Interviewer: How does a nanobody grip a mostly helical surface that mixes greasy side chains with charges of both signs? The target is a DUF2019 domain-containing protein from Bacillaceae.

Target sequence: MKNEKALLDYISLARTYSDSQERGDFTKSNKAADRLRNMMKKIQSDPLMAKQMIDSLMTHTDPNVLTWTSILAFDMNYRKKEFAHILKSIAKDKSIGMQQLEAEMVLKEIYHIHFLSKH

Starting nanobody, numbered sequentially: QVQLQESGGGLVQAGGSLRLSCAASGRNDMFPVDGWYRQAPGKERELVATIAPLHTFMYADSVRGRFTIARDNAKNTVYLQMNSLNPEDTAVYYCNAWYNYYGTFAHMGYWGQGTQVTVSS

This is the structural model for those sequences.
Amino acid sequence: MKNEKALLDYISLARTYSDSQERGDFTKSNKAADRLRNMMKKIQSDPLMAKQMIDSLMTHTDPNVLTWTSILAFDMNYRKKEFAHILKSIAKDKSIGMQQLEAEMVLKEIYHIHFLSKH
Amino acid sequence: QVQLQESGGGLVQAGGSLRLSCAASGRNDMFPVDGWYRQAPGKERELVATIAPLHTFMYADSVRGRFTIARDNAKNTVYLQMNSLNPEDTAVYYCNAWYNYYGTFAHMGYWGQGTQVTVSS
């Protein structure tokens, strides 16, 4: 019950982040990023909850949810190899625009994995 | 709340120069990663240049030697000096900033609204 609300709020903010970018509303996207950062800090203060949320979110189909969760997983040092594979899959999909680019940036700058997404 | 404001775009003739600025507010990160991206009509947004801690720089091959990224930490501002401009540089230029933390909280970055650069032949 408590974790379900946090999970739904997290997903909603992650979607607001990417949807706002697609509409060119970067003020709204940046506010969603701030809210997500604050929520991730709170989640990380409860390691059991954090790991349970990561496990649930890992099965999500939205690339933006997965990419945000990969950052949480890195900070928790939890299932990082699995998220590296997920990020590589997202970074290969040029059809998803900015979500592809951001996954590539997370691989390079957070995971320190050199990845070339071009053919 | 982090907000980014771009400035310095405009119309310029081929061979000319422009300097773009990206001022950030609400930012407390000591070791930010900042970048410039651009999107030409009908094309995907592409990386132009990034600057990371310890003066680590990256440039797209198409701009290497012509563009220079720089940061003024005192003003919390990132610049893109664009020299030898040609019509293929015509695009909306976006600044991007995000925190990069080893052993701290990380998150995806923030974007500015964009500034138009138009290079006429």

Designer: It has to cover the greasy parts without burying unpartnered charges. Every structure and outcome here is computed, so treat them as plausible but untested.

Interviewer: Before I order a candidate with phenylalanine 105 to glycine and methionine 108 to threonine, both in the binder's CDR3 loop, does it hurt binding?

Designer: Yes, predicted binding suffers. Phe105 rests against target Lys41 and Gln44, and Met108 against target Tyr17, Trp68 and Ile71. Shrinking both probably sacrifices packing, and no reliable pose emerges.

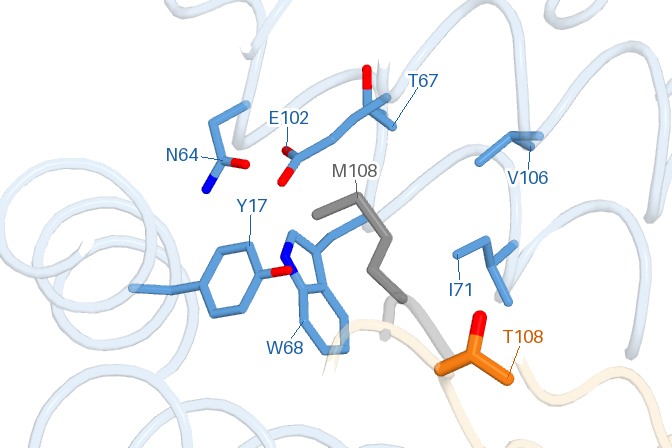
Methionine 108 to threonine near target Tyr17, Trp68 and Ile71, with old side chains gray, new ones orange and target residues blue. Throughout, dashed lines are the polar contacts of just the one model drawn; the text counts only contacts that most of the models share.

Interviewer: Is binding better after threonine 104 to glutamate, glycine 109 to isoleucine and tyrosine 110 to isoleucine?

Designer: No, the prediction is far worse, with no dependable pose. Tyr110 hydrogen-bonds to target Asp34 and Arg37, which isoleucine's side chain cannot do. Glu104 might also repel target Asp75, and Ile109 might disturb a backbone bond to target Tyr17.

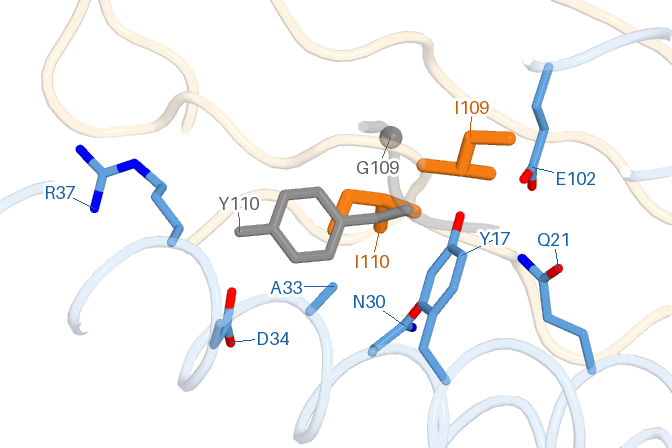
Glycine 109 and tyrosine 110 to isoleucine, near target Tyr17, Asp34 and Arg37.

Interviewer: Does tryptophan 98 to arginine with methionine 108 to leucine outperform the incumbent?

Designer: Yes, it is predicted to, and becomes the incumbent. Trp98 merely lies against target Glu109, whereas Arg98 forms a salt bridge, plausibly the gain. Leu108 keeps methionine's contacts, though Tyr110 loses its bond to target Arg37.

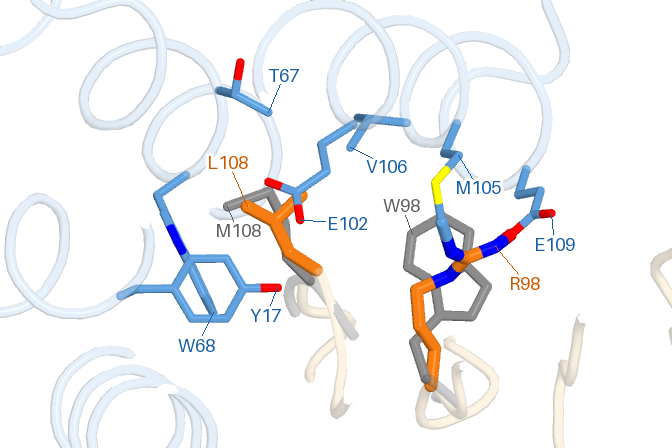
Tryptophan 98 to arginine and methionine 108 to leucine, with target Glu109, Met105 and Trp68.

Interviewer: Do asparagine 96 to phenylalanine and tyrosine 110 to threonine hurt?

Designer: Yes, modelled binding suffers badly, and the pose is uncertain. Asn96 only grazes target Met105. Threonine keeps a hydroxyl but probably lacks Tyr110's reach to target Asp34.

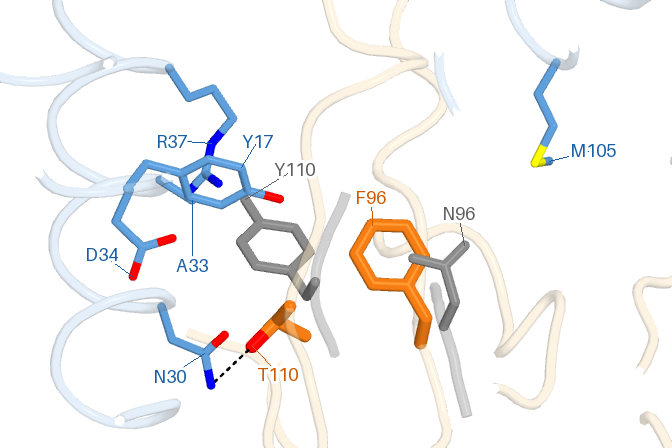
Asparagine 96 to phenylalanine and tyrosine 110 to threonine, near target Met105 and Asp34.

Interviewer: Is it better with threonine 50 to lysine, in CDR2, and tyrosine 110 to asparagine?

Designer: No, far worse in the model, with no settled pose. Thr50 hardly meets target Glu109. Asparagine can hydrogen-bond, but has no ring to lay against target Asn30 and Ala33.

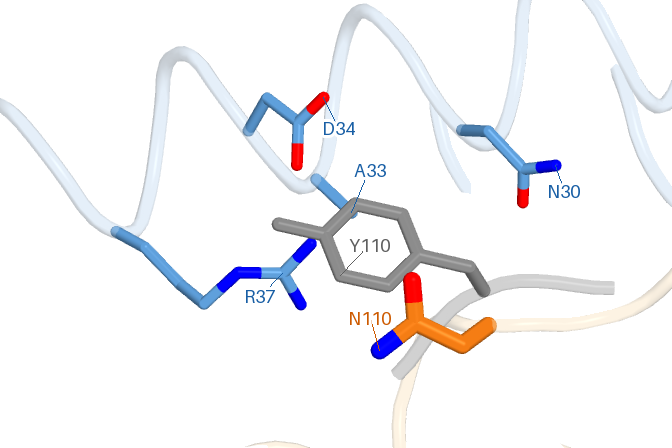
Tyrosine 110 to asparagine beside target Asn30, Ala33 and Asp34.

Interviewer: Does tyrosine 99 to aspartate with tyrosine 110 to asparagine beat the incumbent?

Designer: No, it is predicted to fall far short, again without a trustworthy pose. Tyr99's packing on target Arg37 is given up, but losing Tyr110 is the recurring suspect.

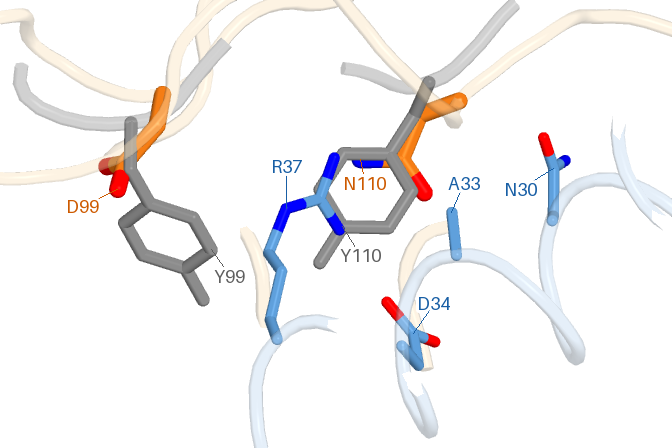
Tyrosine 99 to aspartate and tyrosine 110 to asparagine, near target Asp34 and Arg37.

Interviewer: Would alanine 106 to asparagine, histidine 107 to valine and glycine 109 to proline hurt?

Designer: No, predicted binding improves greatly, making this the incumbent. The pose shifts. Asn106 hydrogen-bonds to target Arg37, where alanine made only glancing contacts. Val107 trades histidine's contact with target Trp68 for Ile71, Val106 and Ile110, a good match for a branched hydrocarbon. Pro109 gives up glycine's bond to target Tyr17, touches target Met105 and may stiffen the loop. The credit can't be divided.

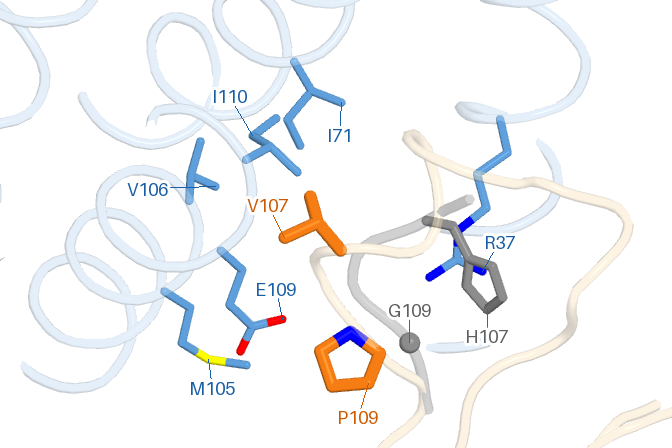
Histidine 107 to valine and glycine 109 to proline near target Ile71, Met105 and Ile110, with the old binder laid onto the new pose.

Interviewer: Is binding better after phenylalanine 105 to leucine and tyrosine 110 to proline?

Designer: No, the computed result is far worse, with no convincing pose. Phe105 now nestles among target Met40, Ile71 and Leu72, a space leucine may underfill. Proline also removes Tyr110's bond to target Asp34.

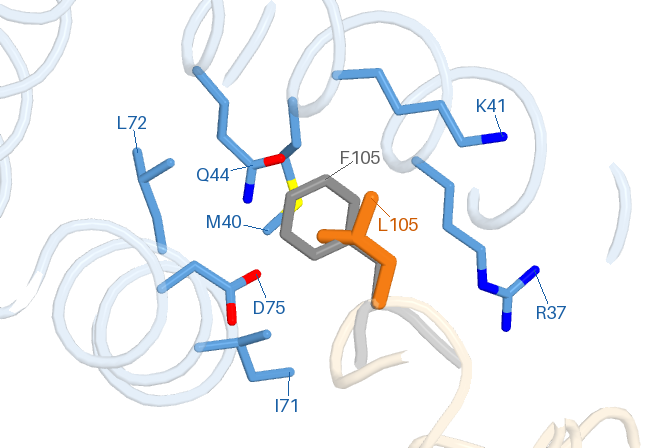
Phenylalanine 105 to leucine among target Met40, Ile71 and Leu72.

Interviewer: Does leucine 54 to aspartate, tyrosine 102 to phenylalanine and threonine 104 to isoleucine outperform?

Designer: No, the predictions are alike, so the incumbent stays. Position 54, in CDR2, makes no lasting contact. Phe102 keeps tyrosine's packing but loses its bond to target Asn38. Ile104 swaps a hydrogen bond to target Asp75 for wider packing, including target Phe74.

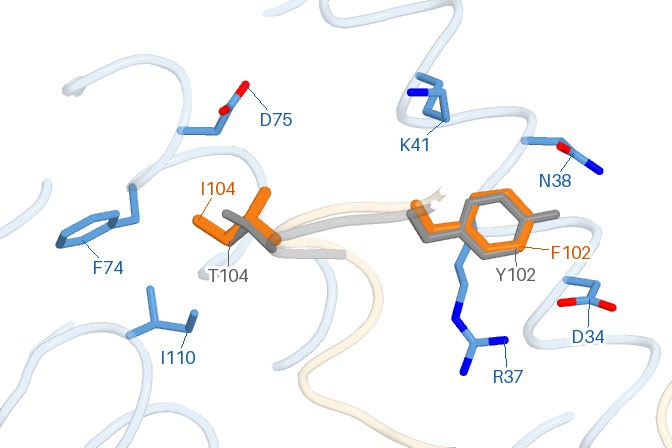
Tyrosine 102 to phenylalanine and threonine 104 to isoleucine, near target Asn38, Phe74 and Asp75.

Interviewer: Any harm from tyrosine 99 to arginine with threonine 104 to isoleucine?

Designer: No, it's essentially neutral in the model. Neither residue at 99 engages the target steadily. Ile104 makes a similar swap, while Tyr101 and Tyr102 lose some packing.

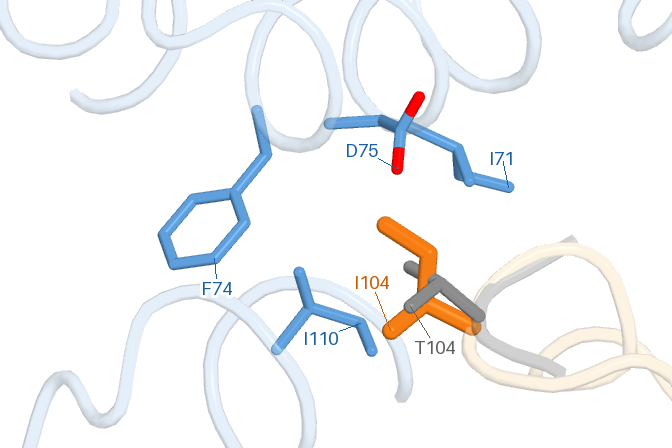
Threonine 104 to isoleucine beside target Phe74, Asp75 and Ile110.

Interviewer: Is it better with just leucine 54 to aspartate and threonine 104 to isoleucine?

Designer: Not better; predicted binding is about unchanged. With 54 still out of contact, Ile104's packing seems to offset threonine's lost hydrogen bond.

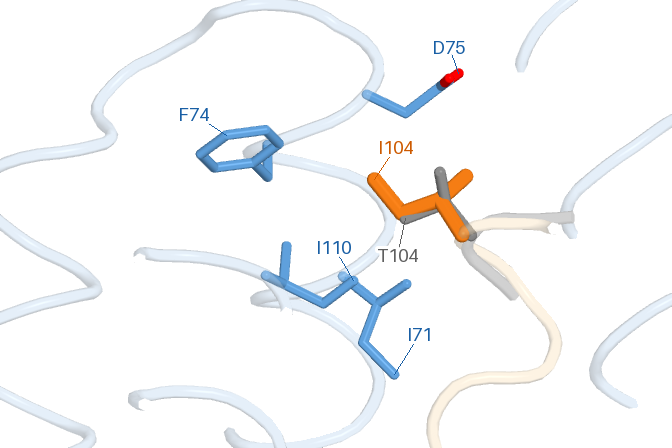
Threonine 104 to isoleucine with target Ile71, Phe74 and Asp75.

Interviewer: Does leucine 108 to glutamine with tyrosine 110 to serine outperform?

Designer: No, it is expected to underperform badly, and its pose is unreliable. Glutamine brings a polar amide where Leu108 meets greasy target Trp68, Ile71 and Val106, and serine lacks tyrosine's ring and reach.

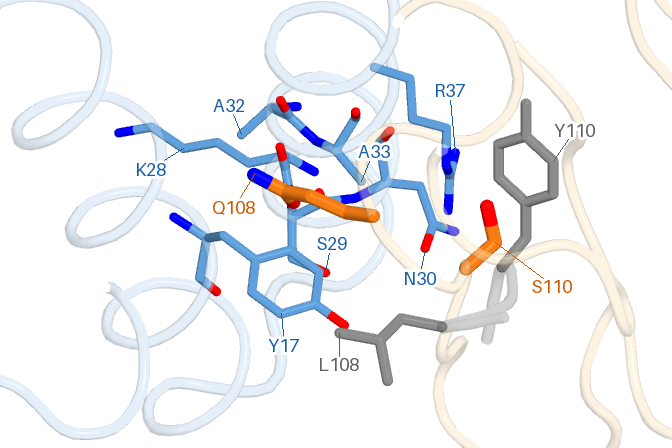
Leucine 108 to glutamine and tyrosine 110 to serine near target Tyr17, Asn30 and Arg37, with the variant laid onto the earlier pose.

Interviewer: Do tyrosine 101 to aspartate, leucine 108 to isoleucine and proline 109 to glutamate hurt?

Designer: Yes, severely, by prediction, leaving no clear pose. Tyr101 touches target Lys41 and Pro109 target Met105, and both become acids. Isoleucine's different branching may also fit poorly at 108.

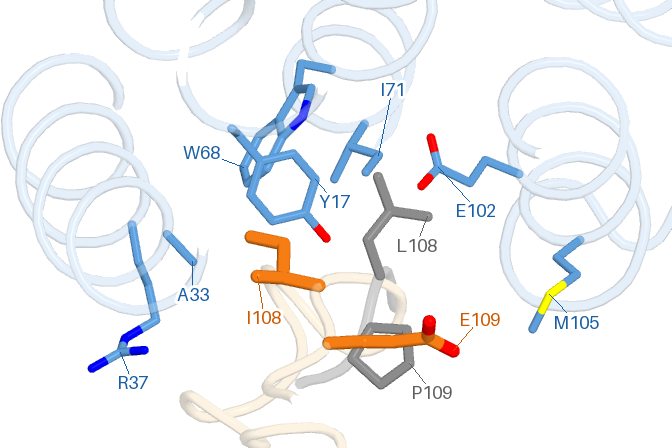
Leucine 108 to isoleucine and proline 109 to glutamate, near target Trp68, Glu102 and Met105.

Interviewer: Is binding better after tyrosine 101 to asparagine and leucine 108 to tryptophan?

Designer: No, far worse as modelled. Asn101 loses target Lys41. Trp108 lies against target Tyr17, Asn64 and Trp68, losing leucine's contact with Ile71 and backbone bond to Arg37. The pose shifts, suggesting tryptophan is too bulky.

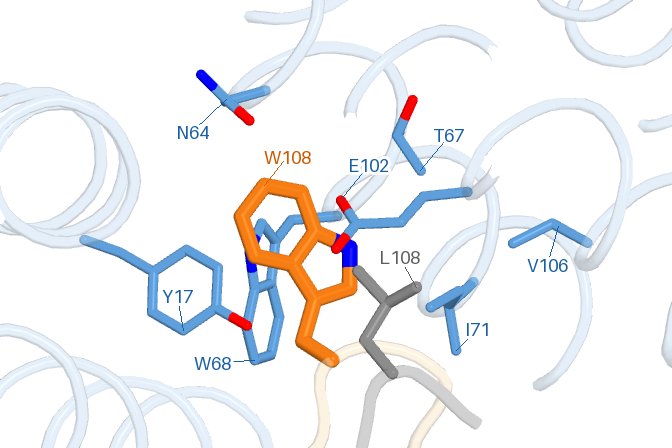
Leucine 108 to tryptophan among target Tyr17, Asn64 and Trp68.

Interviewer: Does tyrosine 102 to phenylalanine with valine 107 to leucine beat the incumbent?

Designer: No, it trails far behind in the prediction. Of valine's target contacts, Leu107 keeps only Ile110. The binder shifts, Phe102 disengages and Arg98's salt bridge breaks. Since Phe102 was tolerated earlier, I suspect the longer leucine.

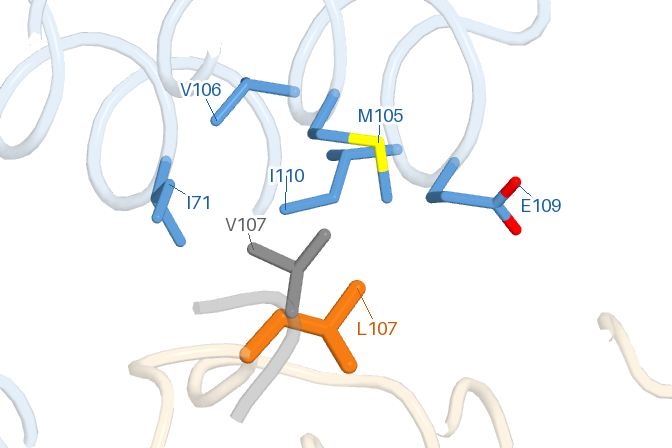
Valine 107 to leucine near target Ile71, Val106 and Ile110.

Interviewer: Would valine 107 to arginine and tyrosine 110 to glutamate hurt?

Designer: Yes, predicted binding suffers heavily, with no credible pose. Arginine probably overfills valine's greasy niche, and glutamate may repel Tyr110's partner, target Asp34.

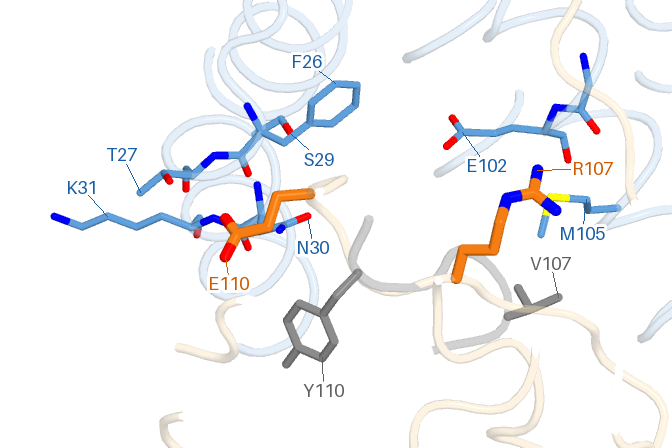
Valine 107 to arginine and tyrosine 110 to glutamate near target Asn30, Glu102 and Met105, with the variant laid onto the earlier pose.

Interviewer: Is it better with tyrosine 102 to phenylalanine and leucine 108 to threonine?

Designer: No, the model finds it far worse and can't place it confidently. Threonine is the likelier cause, being small and polar for leucine's spot against target Trp68 and Ile71.

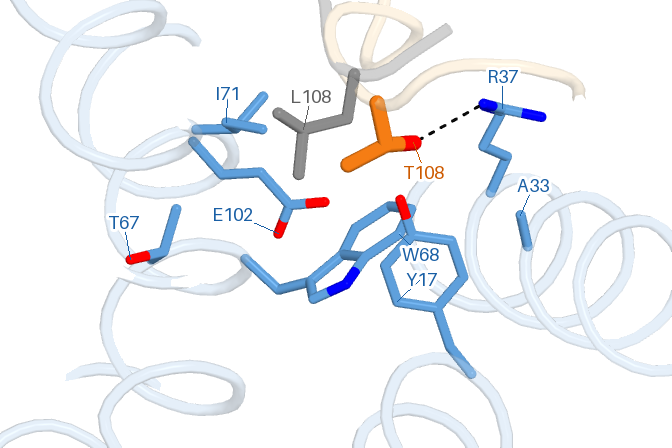
Leucine 108 to threonine beside target Trp68, Ile71 and Glu102.

Interviewer: Does aspartate 34 to leucine, in the binder's CDR1, with tyrosine 99 to arginine outperform?

Designer: Yes, it is predicted to, and takes over as incumbent. Arg99 forms a salt bridge with target Asp34, where tyrosine had no steady partner. Binder position 34 has no lasting target contact either way. Arg99 made no bridge earlier, so perhaps removing the binder's own acid frees it.

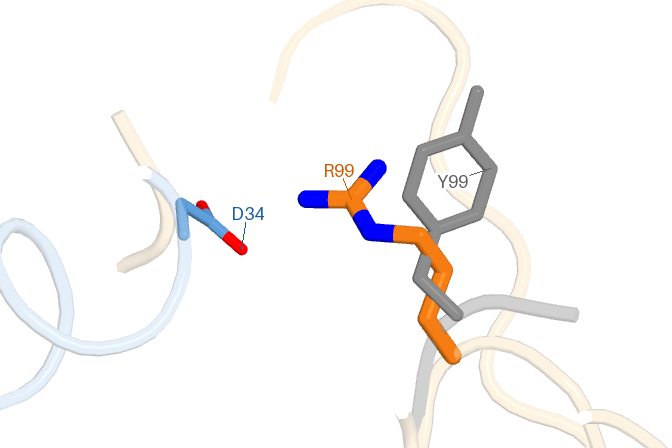
Tyrosine 99 to arginine with target Asp34.

Interviewer: Where does that leave us?

Designer: That candidate is the best overall, predicted to bind far better than the start, with a confident interface. It carries Leu34, Arg98, Arg99, Asn106, Val107, Leu108 and Pro109.

Final sequence: QVQLQESGGGLVQAGGSLRLSCAASGRNDMFPVLGWYRQAPGKERELVATIAPLHTFMYADSVRGRFTIARDNAKNTVYLQMNSLNPEDTAVYYCNARRNYYGTFNVLPYWGQGTQVTVSS

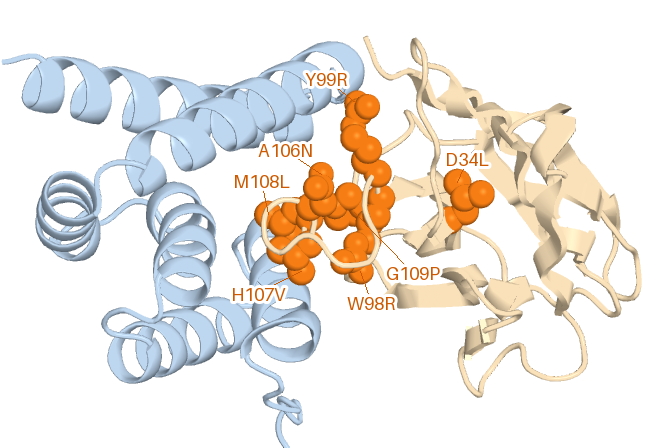
The final complex, target pale blue and binder pale orange, with side chains that differ from the start as orange spheres.

Interviewer: What does this target want from a binder?

Designer: The predictions favor a closely fitted hydrophobic CDR3: Phe105 against target Met40 and Leu72, compact Val107 against target Val106 and Ile110, and Leu108 against target Trp68 and Ile71. Pro109 and framework Tyr37 and Trp111 cover target Met105. Around these they favor polar partners: Arg98 for target Glu109, Arg99 and Tyr110 for target Asp34, and Asn106 for target Arg37. Positions 54 and 104 tolerate some change.

They argue against enlarging 107, putting polar or bulky side chains at 108, and replacing Tyr110, though each of those changes comes paired with other mutations.